Changing a nanobody against ribosomal RNA methyltransferase K/L

The target is ribosomal RNA large subunit methyltransferase K/L from Lactobacillales, or possibly one domain of it.

Target sequence: MAAALVMLTNWYPDRPFYDPTCGSGTIPIEAALIGLNIAPGLKRSFPSEEWNIFEEGLWDRIRNEAKAAANFDVKLDIGGSDIDPHVIAIAKSNAEKAGVADYVTFKQLALADFTTTKEYGTIVCNPPYGERLSDQEEIEILYKEMGQVFRPLKTWSKYILTSELLFEEFYGERATKKRKLYNGRLRTDFFQYWGTRPPRIKKEIDANESKEK

Starting nanobody, 125 residues: QVQLVETGGGLVQPGGSLRLSCTASGFTFSESSMNWVRQAPGKGLEWLSGINATGKITYYADSVKGRFTISRDNAKNTLYLQMNSLQPDDTAVYFCAKQKPGFYPSRKLENLDIWGQGTQVTVSS

Here is the predicted structure of the unmutated complex.
Amino acid sequence: MAAALVMLTNWYPDRPFYDPTCGSGTIPIEAALIGLNIAPGLKRSFPSEEWNIFEEGLWDRIRNEAKAAANFDVKLDIGGSDIDPHVIAIAKSNAEKAGVADYVTFKQLALADFTTTKEYGTIVCNPPYGERLSDQEEIEILYKEMGQVFRPLKTWSKYILTSELLFEEFYGERATKKRKLYNGRLRTDFFQYWGTRPPRIKKEIDANESKEK
Amino acid sequence: QVQLVETGGGLVQPGGSLRLSCTASGFTFSESSMNWVRQAPGKGLEWLSGINATGKITYYADSVKGRFTISRDNAKNTLYLQMNSLQPDDTAVYFCAKQKPGFYPSRKLENLDIWGQGTQVTVSS
Repeated sequence: MAAALVMLTNWYPDRPFYDPTCGSGTIPIEAALIGLNIAPGLKRSFPSEEWNIFEEGLWDRIRNEAKAAANFDVKLDIGGSDIDPHVIAIAKSNAEKAGVADYVTFKQLALADFTTTKEYGTIVCNPPYGERLSDQEEIEILYKEMGQVFRPLKTWSKYILTSELLFEEFYGERATKKRKLYNGRLRTDFFQYWGTRPPRIKKEIDANESKEK
Repeated sequence: QVQLVETGGGLVQPGGSLRLSCTASGFTFSESSMNWVRQAPGKGLEWLSGINATGKITYYADSVKGRFTISRDNAKNTLYLQMNSLQPDDTAVYFCAKQKPGFYPSRKLENLDIWGQGTQVTVSS
């Protein structure tokens, strides 16, 4: 589920990624795995096993290069926070087990207290859902807080997975897009708020101009 | 030592105003959500208002919404409650209280871990 959520977003690994209701850290950890490209490429299963007909040892060289690429320092900017310090301890342990602890920062922090000066990032979260009156009141407060914190972040895209039918009313803005997702029999919606597009890269312009001299 | 100290209570006529202050020490005030709670004579505790650590998000009980304003100055480690249009049923001891770490903002008093000693507010002709 978490990998699919990250892949449905507009996030690219050179941009900030954040989950302010991260729980045990599954979403930020999957984002780190995607950003590091630690995929099945390091395991055998390549259809290109047939390449061994050309040169002995070629396949081992490709595997070693993929390993080296996975071991390069990649500049990822991935974070998660949760109000509950116990689940943050679990998230850090899970990142260690997944081999991405050096690439994800976890922090105890209430969603209402999240701030950032970064731009053009992506927020992905799966916050708690309410079914009882007292739980429902707390969830309404959380979603209103989410709207107050996220809506001013105009360059950020925000993706929220929830079963709450009134989410947009509590959040305070209609989503750019909704995608219906099912986890077994549980119907959820993936609400999307698309941020503004980043400006054109100045380095490309300067490099082209300097060639004329 | 962890401490919350309320000041600014007193006697005021109906329709009047008071500003309560709560000075914090012994914990990182700027990282804590804060609350105001009151206890009227012979009554239980009533949650009134809350504010997040940065001060950007505020919460009010319906009984005080529009009349009371919560604010904070993190540089001074001080929480405030501006109380306007006071009436005799606002007579109470007013407490500031710190939110427990790990709990969502709510009107649940069990989620408050550090309390001040209180300051008396009396609204009387």

The site on the target is mostly helical. It includes Ala112, Asp113 and a stretch from Ser134 to Val149 that mixes acidic and hydrophobic side chains, along with loop residues such as Ile83. Numbering runs sequentially along each chain, without an antibody scheme.

All structures and binding outcomes here are computer predictions, not measurements. A script makes each variant from the parent, meaning the best design so far. The changes fall in the nanobody's binding loops: CDR1, CDR2 and CDR3.

Q: In the model, does K108A in CDR3 tighten or loosen the complex?

A: It loosens it, so the starting design remains the parent. Alanine removes a long, positive side chain, but neither design settles into a reliable pose, so contacts cannot explain the loss.

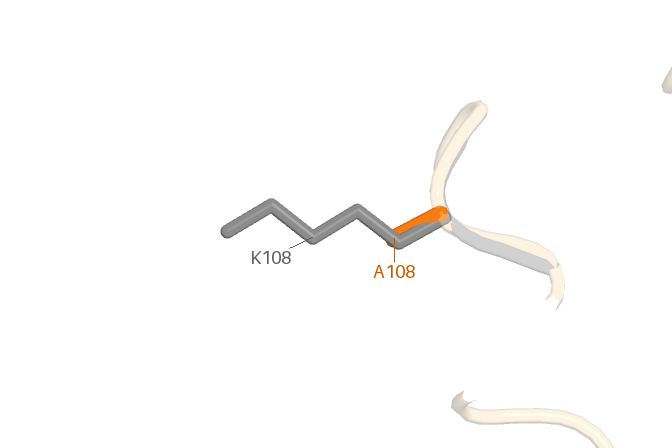
K108A, with the parent laid onto the variant's pose, the old side chain gray and the new one orange; target residues, blue in close-ups, are too distant to appear here. In every panel, a dashed line is a polar contact in that particular model; the description keeps to bonds found in a majority of the models.

Q: Would leaving out the CDR3 pair P101Q and S106I mean missing a better binder?

A: No, predicted binding declines, and both are dropped. A rigid proline becomes flexible and a small polar serine becomes hydrophobic. With the nanobody's placement uncertain before and after, the cause is unclear.

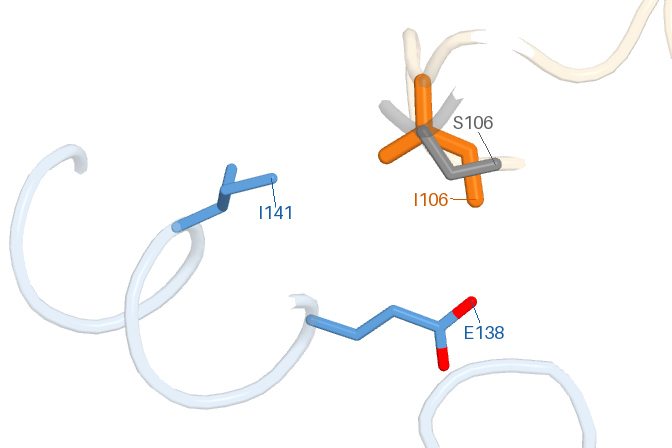
S106I, with target Glu138 and Ile141.

Q: Is the variant with K56R in CDR2 and Y104R in CDR3 a stronger predicted binder than the parent?

A: Yes, stronger, and it becomes the parent. A well-defined pose appears, in which binder Arg56 hydrogen-bonds to the backbone of target Phe114 and binder Arg104 forms salt bridges with target Glu138 and Glu145. Arginine's reach and positive charge plausibly suit this acidic surface, though neither change can be credited alone.

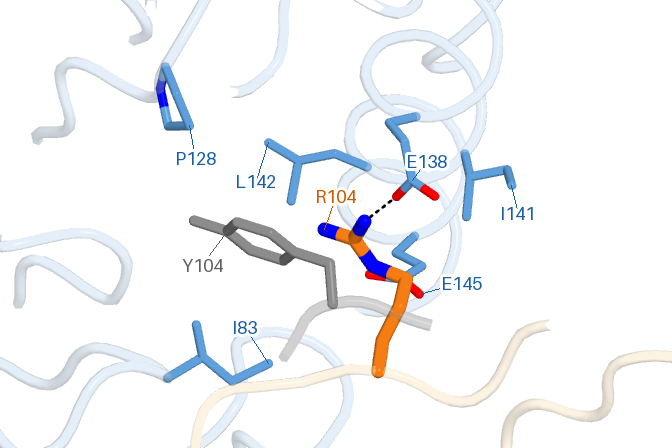
Y104R, with target Ile83, Pro128, Glu138, Ile141, Leu142 and Glu145.

Q: True or false: N52K with Y59L, both in CDR2, would impair recognition of the target?

A: True, predicted recognition suffers badly, and the parent stays. In the parent, binder Asn52 rests against target Ala112 and hydrogen-bonds to its backbone and to Asp113. Binder Tyr59 lies against target Ile141 and Glu145, hydrogen-bonding to the latter. The variant has no dependable pose. Lysine may be too long to replace asparagine, and leucine lacks tyrosine's ring and hydroxyl.

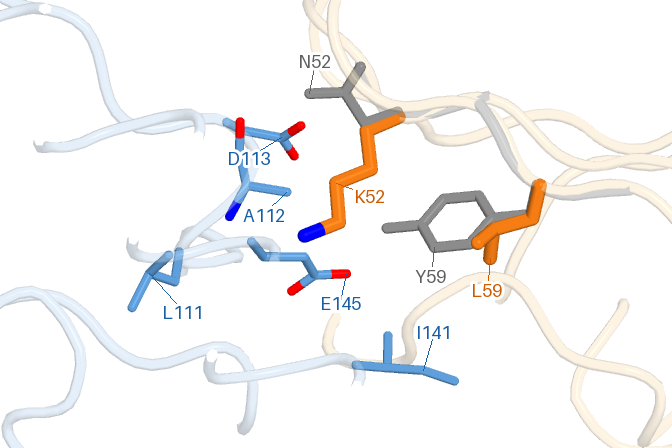
N52K and Y59L laid onto the parent's pose, with target Leu111, Ala112, Asp113, Ile141 and Glu145.

Q: Would Y59W with R104G help or hurt the modelled interaction?

A: Hurt, greatly, and neither is kept. The model can no longer place the nanobody reliably. Tryptophan is aromatic but bulkier than tyrosine, with no hydroxyl to offer target Glu145, while glycine removes the side chain that reaches target Glu138 and Glu145. Either loss could be responsible.

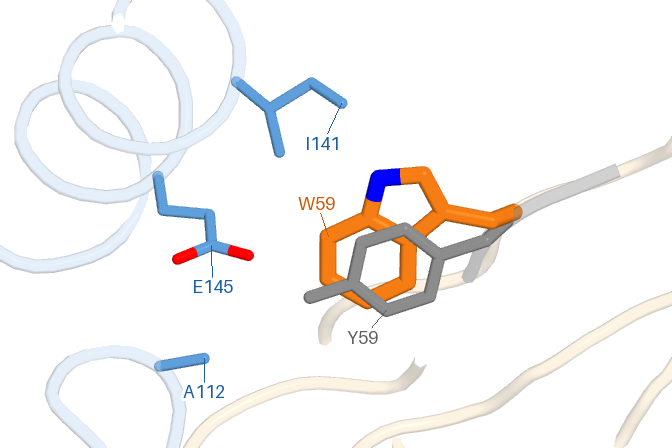
Y59W laid onto the parent's pose, with target Ala112, Ile141 and Glu145.

Q: Do I57T in CDR2 and R104I in CDR3 tighten or loosen the computed complex?

A: They loosen it sharply and are discarded. In the parent, binder Ile57 nestles against target Ala112, Glu145 and Gln148; the variant's pose is uncertain. Threonine offers less hydrophobic surface, and isoleucine at 104 has neither arginine's length nor its charge, so both may contribute.

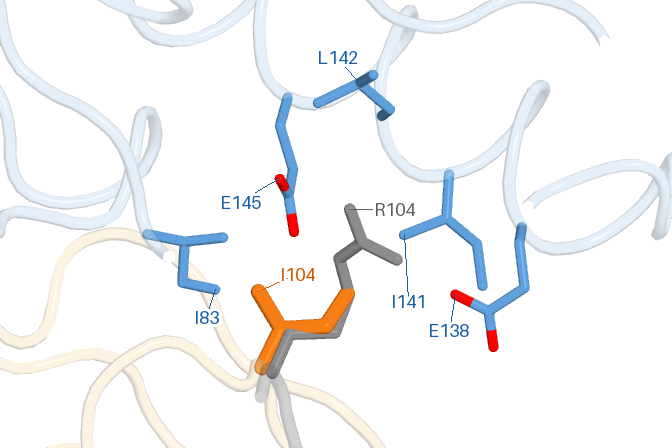
R104I laid onto the parent's pose, with target Ile83, Glu138, Ile141, Leu142 and Glu145.

Q: If I57H with Y59H is dropped from the panel, is a better binder lost?

A: No, predicted binding falls steeply, and the parent stands. No trustworthy pose remains. Histidine is more polar than isoleucine and shorter than tyrosine, so the pair probably fits poorly against the target helix carrying Ile141, Glu145 and Gln148.

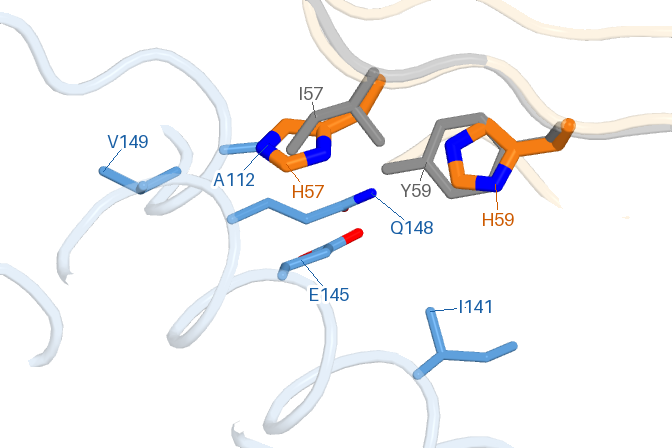
I57H and Y59H laid onto the parent's pose, with target Ala112, Ile141, Glu145, Gln148 and Val149.

Q: Is the CDR3 variant with Q99N and G102N expected to bind more strongly than the parent?

A: No, more weakly, so it is set aside. In the parent, binder Gln99 makes no lasting contact, while binder Gly102 shares a backbone-to-backbone hydrogen bond with target Ile83. The variant lacks a clear pose. Glycine may allow a loop shape that asparagine disfavors, though an indirect effect of Q99N is also possible.

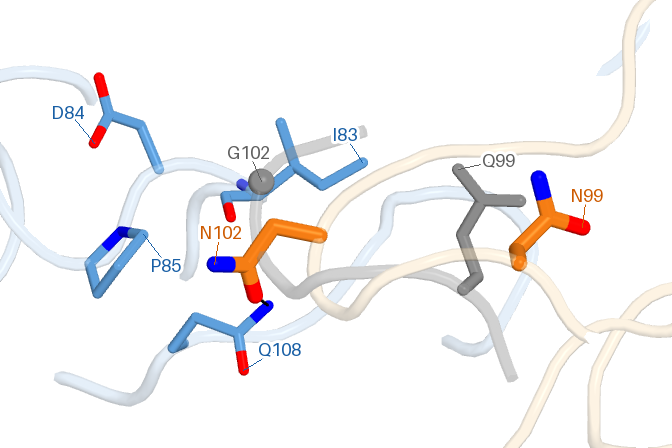
G102N and Q99N, with target Ile83, Asp84, Pro85 and Gln108.

Q: True or false: N52M with P101Y would impair recognition?

A: True, and severely in the model; neither is carried forward. The pose becomes unreliable. Methionine cannot reproduce asparagine's hydrogen bonds to target Ala112 and Asp113. Binder Pro101 has no stable contact to lose, but it might help shape CDR3.

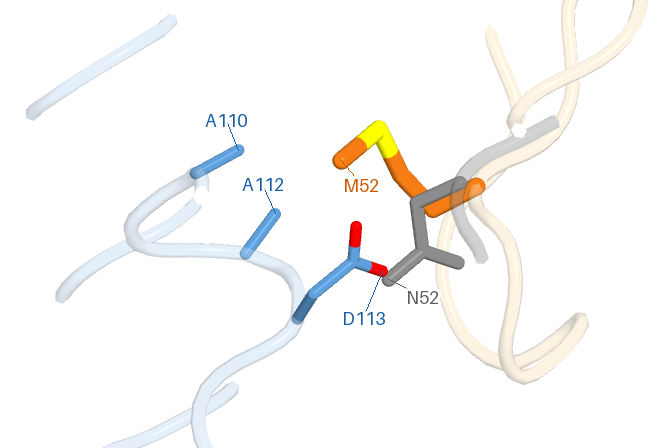
N52M, with target Ala110, Ala112 and Asp113.

Q: Would N52E alone help or hurt the predicted interaction?

A: Neither, really, so the parent keeps Asn52. The nanobody adopts a different pose, with binder Glu52 hydrogen-bonding to target Gln136 instead of Ala112 and Asp113. Repulsion from Asp113 may encourage the move. Similar outcomes can thus come from different interfaces.

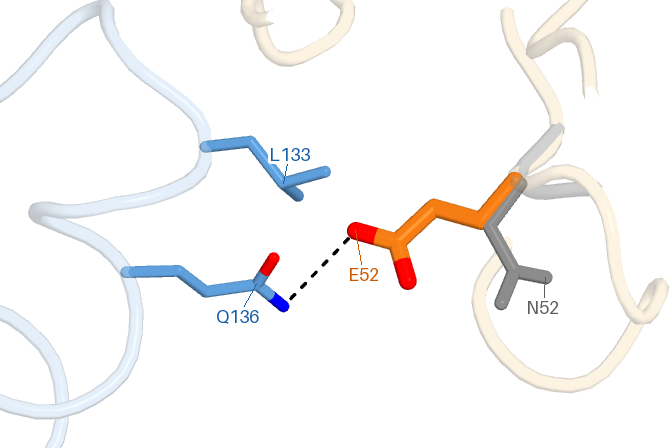
N52E, with the parent laid onto the variant's pose, beside target Leu133 and Gln136.

Q: In the model, does P105M in CDR3 tighten or loosen the complex?

A: It tightens it, giving a new parent. Where proline has no persistent contact, binder Met105 lies against target Ile141, a good hydrophobic match. Its neighbors adjust: binder Ser106 meets target Glu138, and binder Arg104 gives up its salt bridges to lean on target Ile83. The added packing, perhaps helped by a freer backbone, appears to outweigh the lost charge pairs.

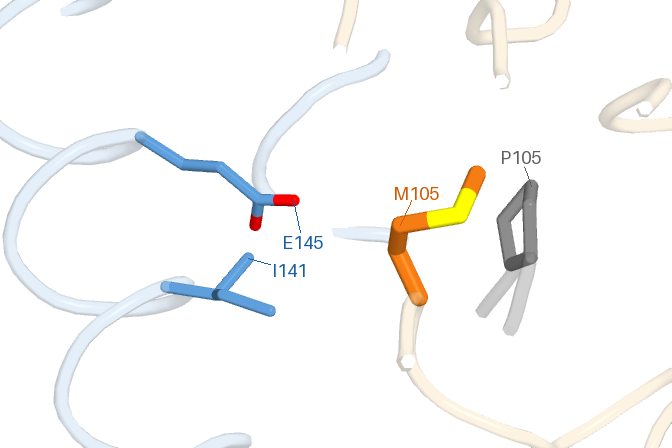
P105M, with target Ile141 and Glu145.

Q: Would passing over I57L with the CDR3 change F103S mean missing a better binder?

A: No, predicted binding is about the same, and the parent is retained. Like isoleucine, binder Leu57 sits against target Ala112 and Gln148, and it also reaches Glu145. Binder residue 103 only grazes target Ile83, as either phenylalanine or serine. A conservative swap and a peripheral one seem tolerated together.

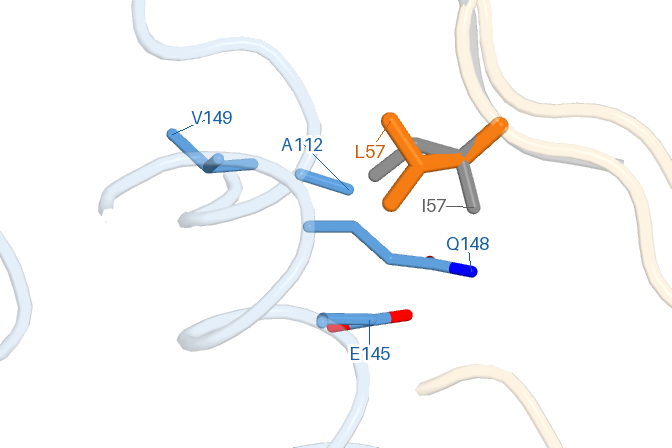
I57L, with target Ala112, Glu145, Gln148 and Val149.

Q: Is the variant with R56S and F103K a stronger predicted binder than the parent?

A: Yes, and both changes are adopted. In the parent, binder Arg56 hydrogen-bonds to the target backbone at Ala112 and Phe114, whereas serine just brushes Ala112. Binder Lys103, like phenylalanine, hardly meets target Ile83. The visible gain is at binder Thr54, which now presses against target Asp113 and hydrogen-bonds to it through backbone and side chain. A smaller residue at 56 may let CDR2 settle, and lysine may complement the acidic site, but their effects cannot be separated.

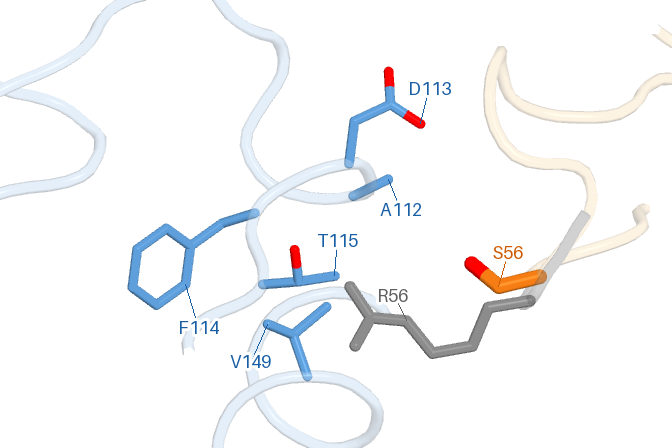
R56S, with target Ala112, Asp113, Phe114, Thr115 and Val149.

Q: True or false: S33A in CDR1 with T54I in CDR2 would impair recognition?

A: False; predicted recognition improves, and this variant becomes the parent. Binder residue 33 makes no sustained contact in either form. Binder Ile54 loses threonine's side-chain hydrogen bond to target Asp113 but keeps the backbone bond and the packing. The contacts do not explain the gain.

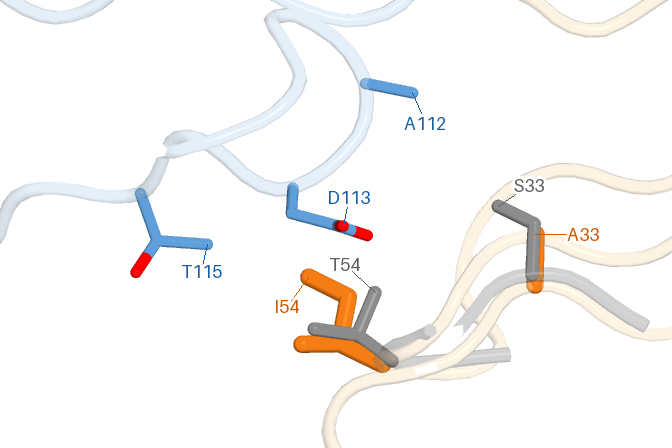
T54I and S33A, with target Ala112, Asp113 and Thr115.

Q: Would N52T with I54S help or hurt the computed interaction?

A: Hurt, by a wide margin, so the parent stays. Binder Thr52 still touches target Ala112 but loses asparagine's hydrogen bonds. Others form, from binder Ser54, Ser56, Gly102 and Ser106 to target Asp113, Ala112, Ile83 and Glu138, respectively. Meanwhile, binder Ile57 leaves target Ala112 and binder Met105 leaves target Ile141. The new polar contacts apparently cannot make up for the lost bonds and hydrophobic packing.

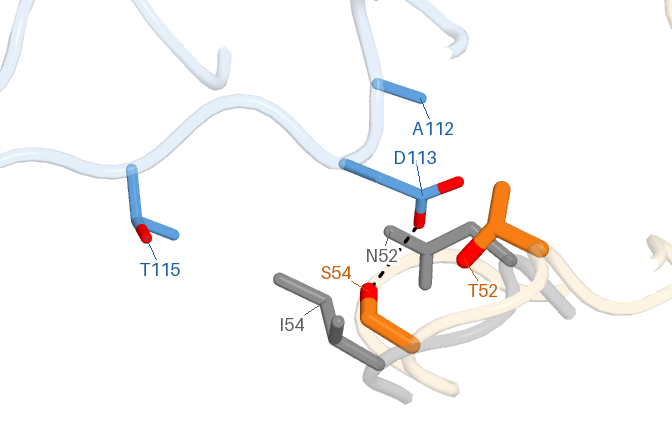
I54S and N52T, with target Ala112, Asp113 and Thr115.

The best design overall carries S33A, T54I, K56S (by way of arginine), F103K, Y104R and P105M. It is predicted to bind far better than the start, with a confidently modelled interface.

Final sequence: QVQLVETGGGLVQPGGSLRLSCTASGFTFSESAMNWVRQAPGKGLEWLSGINAIGSITYYADSVKGRFTISRDNAKNTLYLQMNSLQPDDTAVYFCAKQKPGKRMSRKLENLDIWGQGTQVTVSS

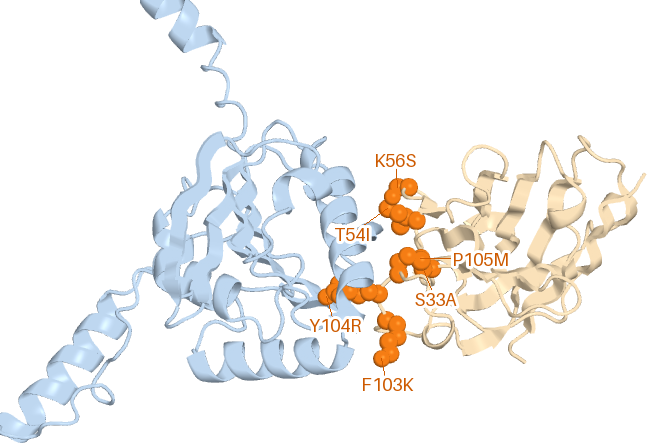
The whole final complex, with the target pale blue, the binder pale orange and side chains that differ from the start as orange spheres.

The predictions favor a binder that grips with both CDR2 and CDR3. In CDR2, they favor the short amide of Asn52 for hydrogen bonds to target Ala112 and Asp113, with the backbone of binder Ala53 and Ile54 also bonding to Asp113. Binder position 57 suits isoleucine or leucine against target Ala112 and Gln148, and position 59 suits tyrosine against target Ile141 and Glu145. A small side chain suffices at binder position 56.

In CDR3, they favor long side chains that pack: Arg104 against target Ile83 and Leu142, and Met105 against target Ile141. Polar contacts complete the interface. Binder Arg107 forms a salt bridge with target Glu137, binder Lys108 hydrogen-bonds to the backbone of target Ser134, and binder Asn111 hydrogen-bonds to target Glu138.

In the binder, the predictions argue against alanine at 108. With less certainty, because those changes come in pairs, they also disfavor lysine, methionine or threonine at 52, polar residues at 57, and replacing Tyr59, Pro101, Gly102 or Arg104. More broadly, they discourage giving up hydrophobic packing at target Ala112 and Ile141 for extra polar contacts.